# Side-chain edits at the interface of a minibinder with a DUF4142 protein

The surface covered by the binder was a largely helical patch on a DUF4142 domain-containing protein from Halomonas. Two stretches of target helix contributed valine, leucine and tryptophan side chains, bordered by acidic and basic residues. The binder, an 83-residue miniprotein, met this patch mainly through its helices 3, 4 and 5.

Target sequence: MSLVAGAALASYDREAVQATLRALHQHQAELSALAEERLERDAVVELANTLERDHAVLDAWLVETDVDTPAADSHPPLGDRDAYVALQEREGDAFETAYLAYQENLLRAAIDYLERQRPEAVEELTEFDNHLRVTRESLRKNLALVESLR

Starting binder sequence: MKFGYSREEFQELIEKLEEYAEKEKDPEAEEVVEILQEVYENPDEITADFFMKNPDYSDLLIALYDLARDDPELRKAVNDFLR

Co-folded model of the target and the binder:
Amino acid sequence: MSLVAGAALASYDREAVQATLRALHQHQAELSALAEERLERDAVVELANTLERDHAVLDAWLVETDVDTPAADSHPPLGDRDAYVALQEREGDAFETAYLAYQENLLRAAIDYLERQRPEAVEELTEFDNHLRVTRESLRKNLALVESLR
Amino acid sequence: MKFGYSREEFQELIEKLEEYAEKEKDPEAEEVVEILQEVYENPDEITADFFMKNPDYSDLLIALYDLARDDPELRKAVNDFLR
Repeated sequence: MSLVAGAALASYDREAVQATLRALHQHQAELSALAEERLERDAVVELANTLERDHAVLDAWLVETDVDTPAADSHPPLGDRDAYVALQEREGDAFETAYLAYQENLLRAAIDYLERQRPEAVEELTEFDNHLRVTRESLRKNLALVESLR
Repeated sequence: MKFGYSREEFQELIEKLEEYAEKEKDPEAEEVVEILQEVYENPDEITADFFMKNPDYSDLLIALYDLARDDPELRKAVNDFLR
């Protein structure tokens, strides 16, 4: 009778999620460029480099999976546009304080976003589902690093 | 619902990473192999979920993803381990 076994993980739109995540990863590269110009404290510079590297690795994985799904046009994705504009205008200690606050809010929003993409019941995880799990845990680690420096 | 790894899947990941490290002469991959072999010696306490969420191993996962990005066999082995 049934010709199809297994449940689809249809609680999310794979292409929309990939486009959003790619935009997030590219935004982190954008933030790293700004941070390289303005951050002074070595520990926070190292944080920015870690965030850039982690997100670049995650983005490369997405590109290898589906080269045709581009980053979403939202800018910043999942972030507070007014806060990002204000961040770009700050320097010195004021920049560092705003940068850490911006990253904390961005990472929390991204984690919340990914938690909404998870189905309530899962029979078998796909490769993309595993990537979302890895991404979410990497973002949690990123957030913990940010919080440790605030 | 349970997802986990078998000792066979973890051993296969190590084997594929060893093959990659030898083929590419990649010292970073050799270092990751050594770490995974140490984890393999204590397999009863390690599941894929524990591995993902443990801060001591979280950077290892990113390193595995970086090494696997251009190698389909290693990518498959990493994904099989995580499933």

All structures came from modelling, and all effects on binding were computed from those structures, not measured. Each mutant was made from the running best and compared with it. Edited positions always belong to the binder.

## Helix 4 and its neighbours

The Leu61 to Val mutant was predicted to associate with the target less readily than the running best, which was still the starting design. Leu61, in helix 4, had rested against target Val134, whereas the mutant could not be placed reliably on the target. Valine is shorter and branches nearer the backbone, so it may have fallen short of this nonpolar partner.

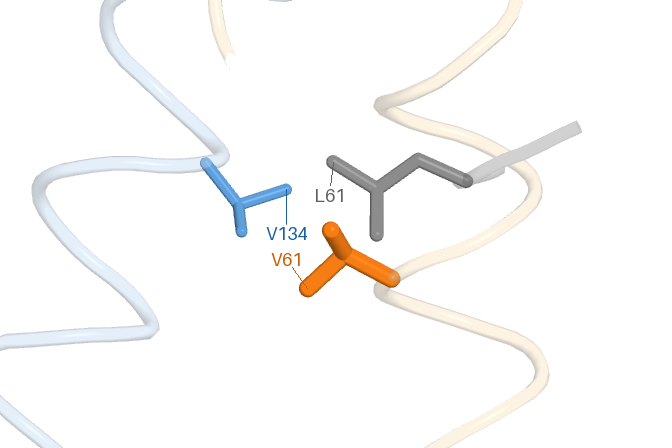
Leu61 to Val beside target Val134, with the old side chain in gray, the new one in orange and target residues in blue. Dashes in these pictures mark polar contacts in a single prediction; the text goes by what most predictions agree on, which may be fewer bonds.

Once Leu60 to Asn and Val78 to Met were introduced, the design became a tighter binder in the model. Neither position, in helices 4 and 5 respectively, touched the target consistently before or after. Elsewhere, binder Met52 gained contact with target Glu137, and binder Arg69 with target Glu64. The effect may have been indirect, and neither edit could be credited alone. Both were carried forward.

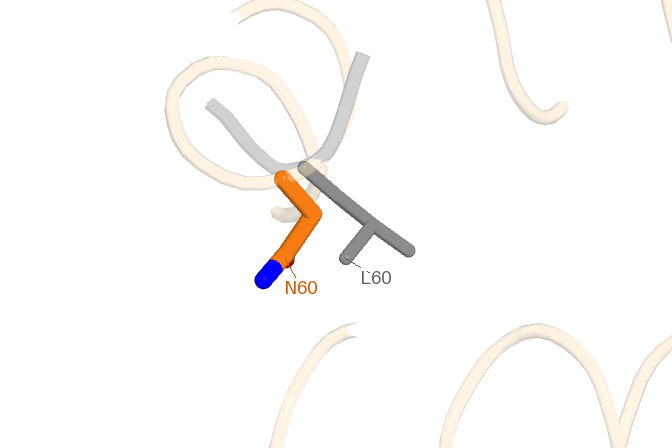
Leu60 to Asn, with no target residue close enough to be drawn.

Given Asp59 to Glu and Arg69 to Ile, the model expected greatly diminished binding. In helix 4, Asp59 had formed a salt bridge with target Arg53, and Arg69 had lain against target Ala60, Trp61 and Glu64. No dependable complex emerged for the mutant. Lengthening the acid could have upset its pairing, while isoleucine lacks arginine's reach and charge, but the two effects were not separated.

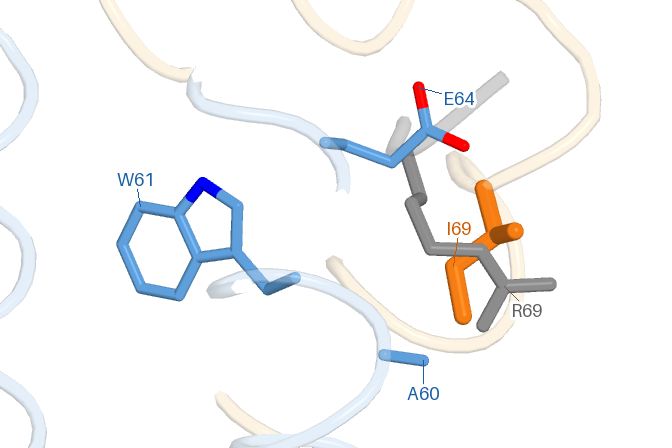
Arg69 to Ile near target Ala60, Trp61 and Glu64.

With Lys53 to Glu, the binder was predicted to grip the target far worse. Lys53, in helix 3, had lain against target Glu137, and the mutant had no well-defined binding position. The charge reversal would have set one carboxylate beside another, making repulsion a plausible cause.

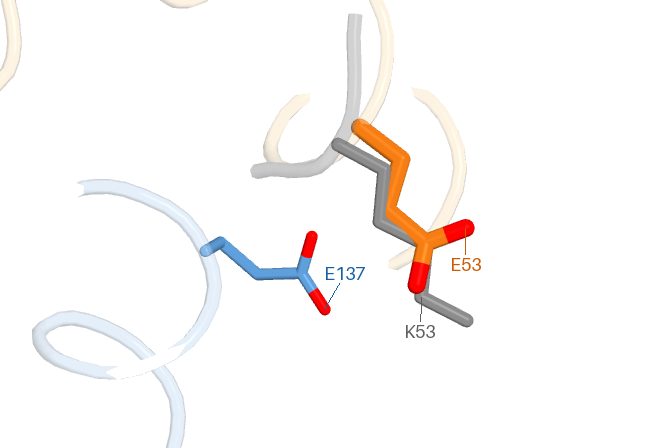
Lys53 to Glu near target Glu137, with the mutant laid onto the earlier design's pose.

## The nonpolar centre and its flanks

The computed effect of Tyr65 to Ile was to strengthen the interaction greatly. Tyr65, in helix 4, had contacted target Leu58, Trp61, His131 and Val134 and hydrogen-bonded to His131. Isoleucine instead sat against target Val57 and Trp61. Binder Met78 now also reached target Trp61, and binder Leu82 reached target Asn130, although binder Asp59 came near the like-charged target Asp54. The compact side chain may have let the helices settle better against the target, outweighing the lost hydrogen bond. This mutant became the running best.

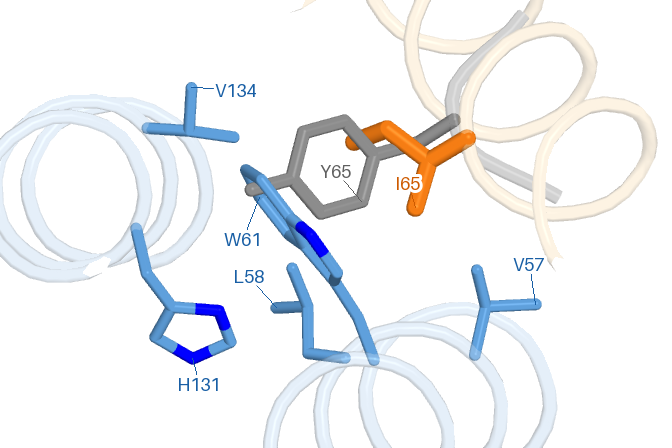
Tyr65 to Ile among target Val57, Leu58, Trp61, His131 and Val134.

The mutant carrying Arg69 to Tyr and Leu82 to Ala was predicted to associate far less readily than the running best, and its placement was uncertain. Arg69 had contacted target Ala60 and formed a salt bridge with Glu64, which tyrosine could not replace. Leu82, in helix 5, had lain against target Asn130 and Val134, with a backbone hydrogen bond to Arg133. Alanine could in principle keep that bond but would offer little packing. Either loss might have been responsible.

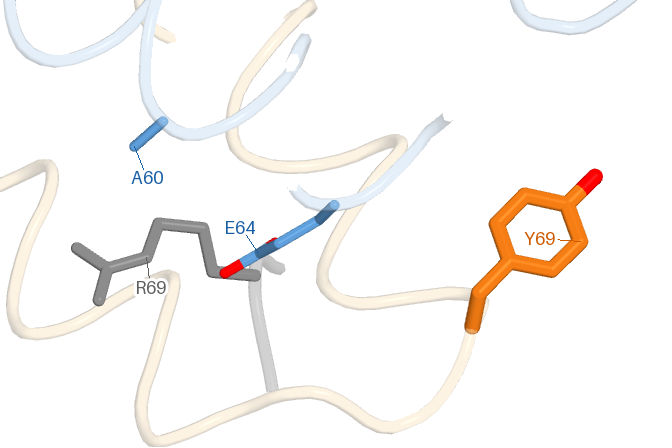
Arg69 to Tyr near target Ala60 and Glu64, with the mutant laid onto the earlier design's pose.

Once Lys53 to Trp was introduced, the design became a weaker binder by prediction. The tryptophan lay against target Arg140 and Lys141 rather than Glu137, and binder Met52 lost its contacts with target Arg133 and Val134. Like the earlier glutamate, it removed a positive charge near target Glu137, suggesting that this charge was useful. The loss was smaller here, perhaps because tryptophan brought no opposing effect from a negative charge.

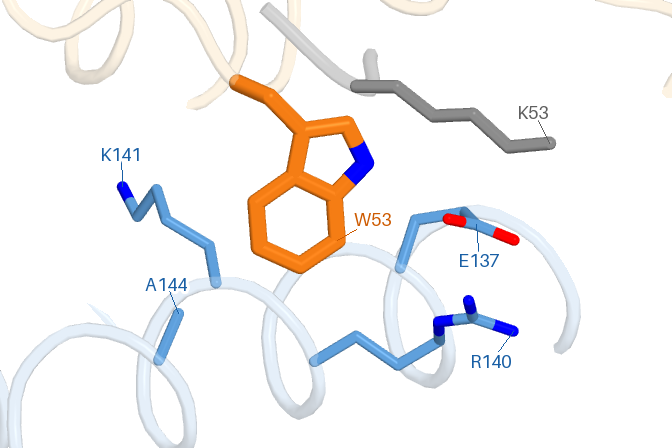
Lys53 to Trp near target Glu137, Arg140, Lys141 and Ala144, with the old binder laid onto the new pose.

Given Ile65 to Leu and Leu82 to Ser, the expected binding was sharply diminished, and no credible arrangement of the two proteins was found. Leucine kept position 65 nonpolar but changed the shape presented to target Val57 and Trp61. Serine removed the bulk that had met target Asn130 and Val134. Both mutants with a shortened residue 82 had thus fared badly, though each carried a second edit.

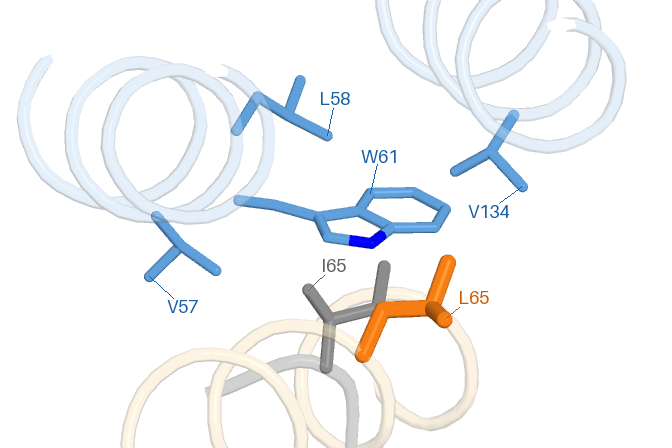
Ile65 to Leu near target Val57, Leu58, Trp61 and Val134, with the mutant laid onto the earlier design's pose.

With Ile62 to Gln and Ile65 to Glu, the modelled grip on the target was far worse. Ile62, in helix 4, had touched target Arg53, Asp54, Val57 and Leu58, while Ile65 covered Val57 and Trp61. The mutant could not be docked with any certainty. Burying an amide and a carboxylate against this largely nonpolar patch would probably have cost hydration with little in return, although neither edit was tested alone.

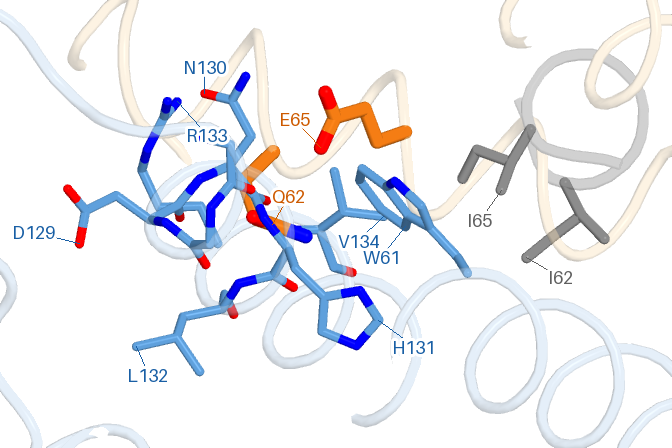
Ile62 to Gln and Ile65 to Glu, laid onto the earlier design's pose, with target Trp61 and the stretch from Glu127 to Val134.

## The rim and the exposed face of helix 4

Ala63 to Val strengthened the predicted interaction. The alanine, in helix 4, had made no persistent contact, and valine only grazed target Arg53. Binder Arg69 gained contact with target Trp61 and left Glu64, binder Arg75 lost a salt bridge to that same glutamate, and binder Met52 left target Glu137. A small repositioning may have helped, but these contacts did not clearly explain the gain. Val63 joined the running best.

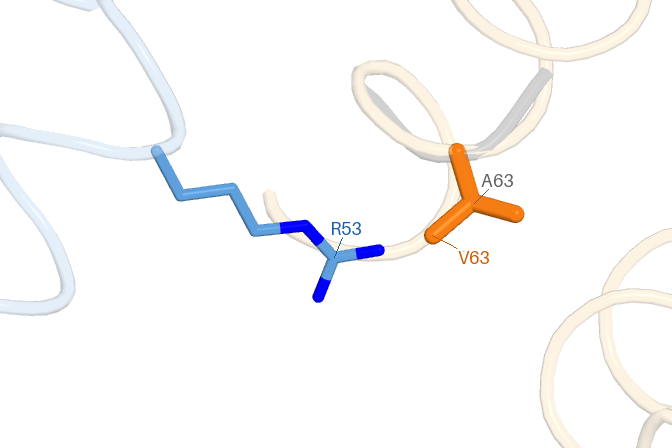
Ala63 to Val beside target Arg53.

The mutant combining Glu18 to Lys and Met52 to Leu was expected to associate less readily than the running best. Position 18, in helix 1, stayed clear of the target. In helix 3, Leu52 kept methionine's contacts with target Arg133 and Val134, and added contact with Glu137 and a backbone hydrogen bond to Lys141. Binder Leu61, however, lost target Val134. That loss may have outweighed the additions, although the distant charge reversal could also have contributed.

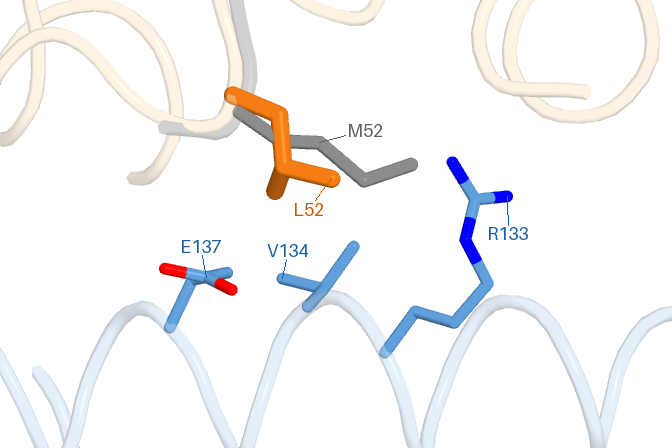
Met52 to Leu near target Arg133, Val134 and Glu137.

Once Asp70 to Gly was introduced, the design was predicted to be neither a tighter nor a weaker binder, and the edit was not kept. Both residues, in the loop after helix 4, only brushed target Glu64. Removing an acid near another acid might have been expected to help, but the contact was apparently too marginal to matter.

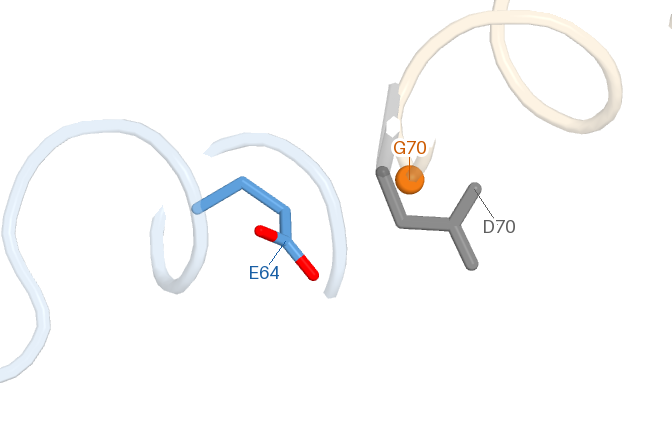
Asp70 to Gly near target Glu64.

Given Ser58 to Val, the model expected much weaker binding. Ser58, in helix 4, had rested against target Lys141, and valine touched both Lys141 and Glu137. Further along, binder Arg69 moved from target Trp61 to Glu64, and binder Arg75 gained contact with Glu64 and a hydrogen bond to its backbone. A branched, nonpolar group may have fitted poorly beside the charged pair and shifted the binder.

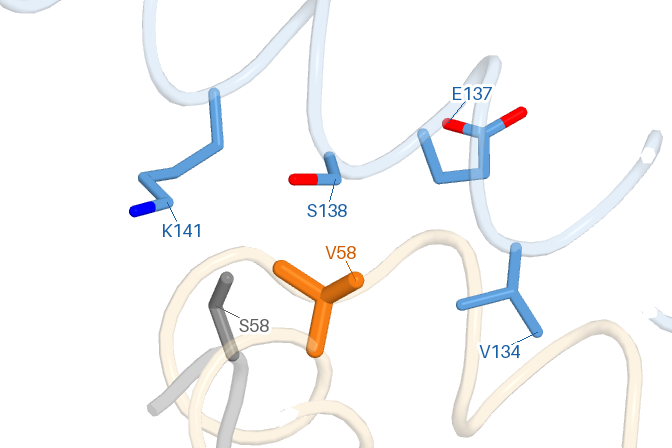
Ser58 to Val among target Val134, Glu137, Ser138 and Lys141.

With Met52 to His and Ile62 to Tyr, the binder was computed to hold the target far worse, and its position was unresolved. Met52 had lain against target Arg133 and Val134, and Ile62 against Asp54, Val57 and Leu58. Both edits put rigid rings with polar groups in place of nonpolar chains. Crowding or poorly satisfied polar atoms at either site could have accounted for the result.

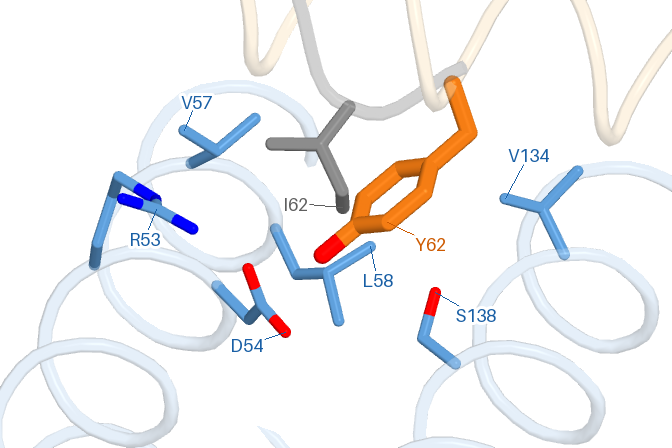
Ile62 to Tyr near target Arg53, Asp54, Val57, Leu58, Val134 and Ser138.

Asp49 to Glu left the predicted interaction essentially unchanged and was not carried forward. The aspartate, in helix 3, had no lasting target contact, whereas the longer glutamate formed a salt bridge with target Arg133. An ion pair at the rim competes with water and restrains flexible side chains, which may explain why it brought no net benefit.

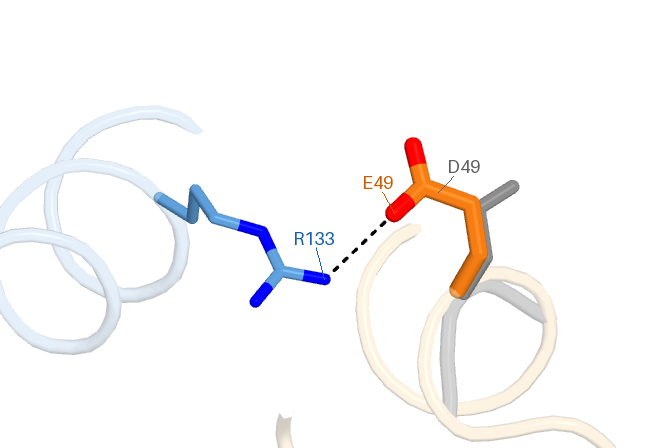
Asp49 to Glu beside target Arg133.

The Asp66 to Ser mutant associated less readily than the running best in the model. Both side chains, in helix 4, touched target Val57, but binder Ile62 lost target Leu58 and binder Arg69 lost target Trp61. Meanwhile binder Met52 gained target Glu137, and binder Arg75 again engaged target Glu64. The smaller residue may have allowed a shift that traded central packing for peripheral contacts.

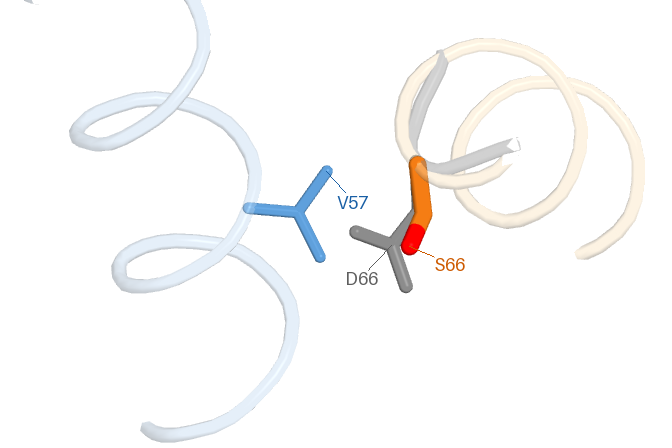
Asp66 to Ser beside target Val57.

Once Lys23 to Arg was introduced, the design became a weaker predicted binder. Neither residue, in helix 1, made regular contact with the target, and the charge was conserved. Binder Arg75 gained a salt bridge and other contacts with target Glu64, but the contacts offered no clear reason for the decline.

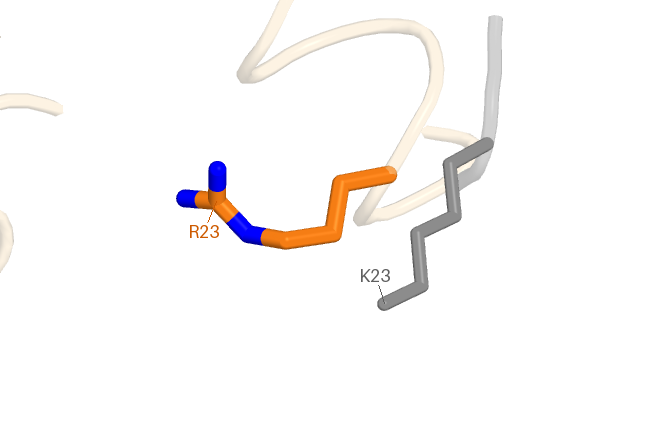
Lys23 to Arg, with the old binder laid onto the new pose and no target residue close enough to be drawn.

## The interface as a whole

The best design carried Leu60 to Asn, Ala63 to Val, Tyr65 to Ile and Val78 to Met. It was predicted to bind far better than the starting design, with a confidently modelled interface.

Final binder sequence: MKFGYSREEFQELIEKLEEYAEKEKDPEAEEVVEILQEVYENPDEITADFFMKNPDYSDNLIVLIDLARDDPELRKAMNDFLR

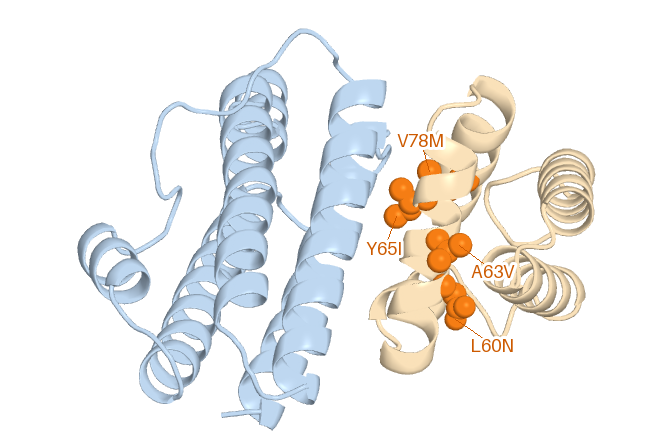
The final complex, with the target in pale blue, the binder in pale orange and side chains that differ from the start as orange spheres.

The predictions favored aliphatic side chains over target Val57, Leu58, Trp61 and Val134. The clearest evidence was for isoleucine over tyrosine at binder position 65 and leucine over valine at 61. Binder Met52, Ile62, Met78 and Leu82 also met the target, as did Arg69 alongside target Trp61, but these positions were edited only in pairs, so their individual requirements remained uncertain.

At the rim, the predictions favored binder Lys53 near target Glu137, a small polar Ser58 by target Lys141, and Asp66 over serine at target Val57. Binder Glu28 paired with target Arg53, and binder Arg75 and Asn79 with target Glu127, though none of these was edited. The changes to avoid were an acid facing target Glu137, a bulkier nonpolar residue at binder position 58 and, less certainly, polar groups in the centre or a short side chain at 82. Extra rim contacts did not by themselves improve predicted binding, and mutants that gained them while losing central packing fared worse.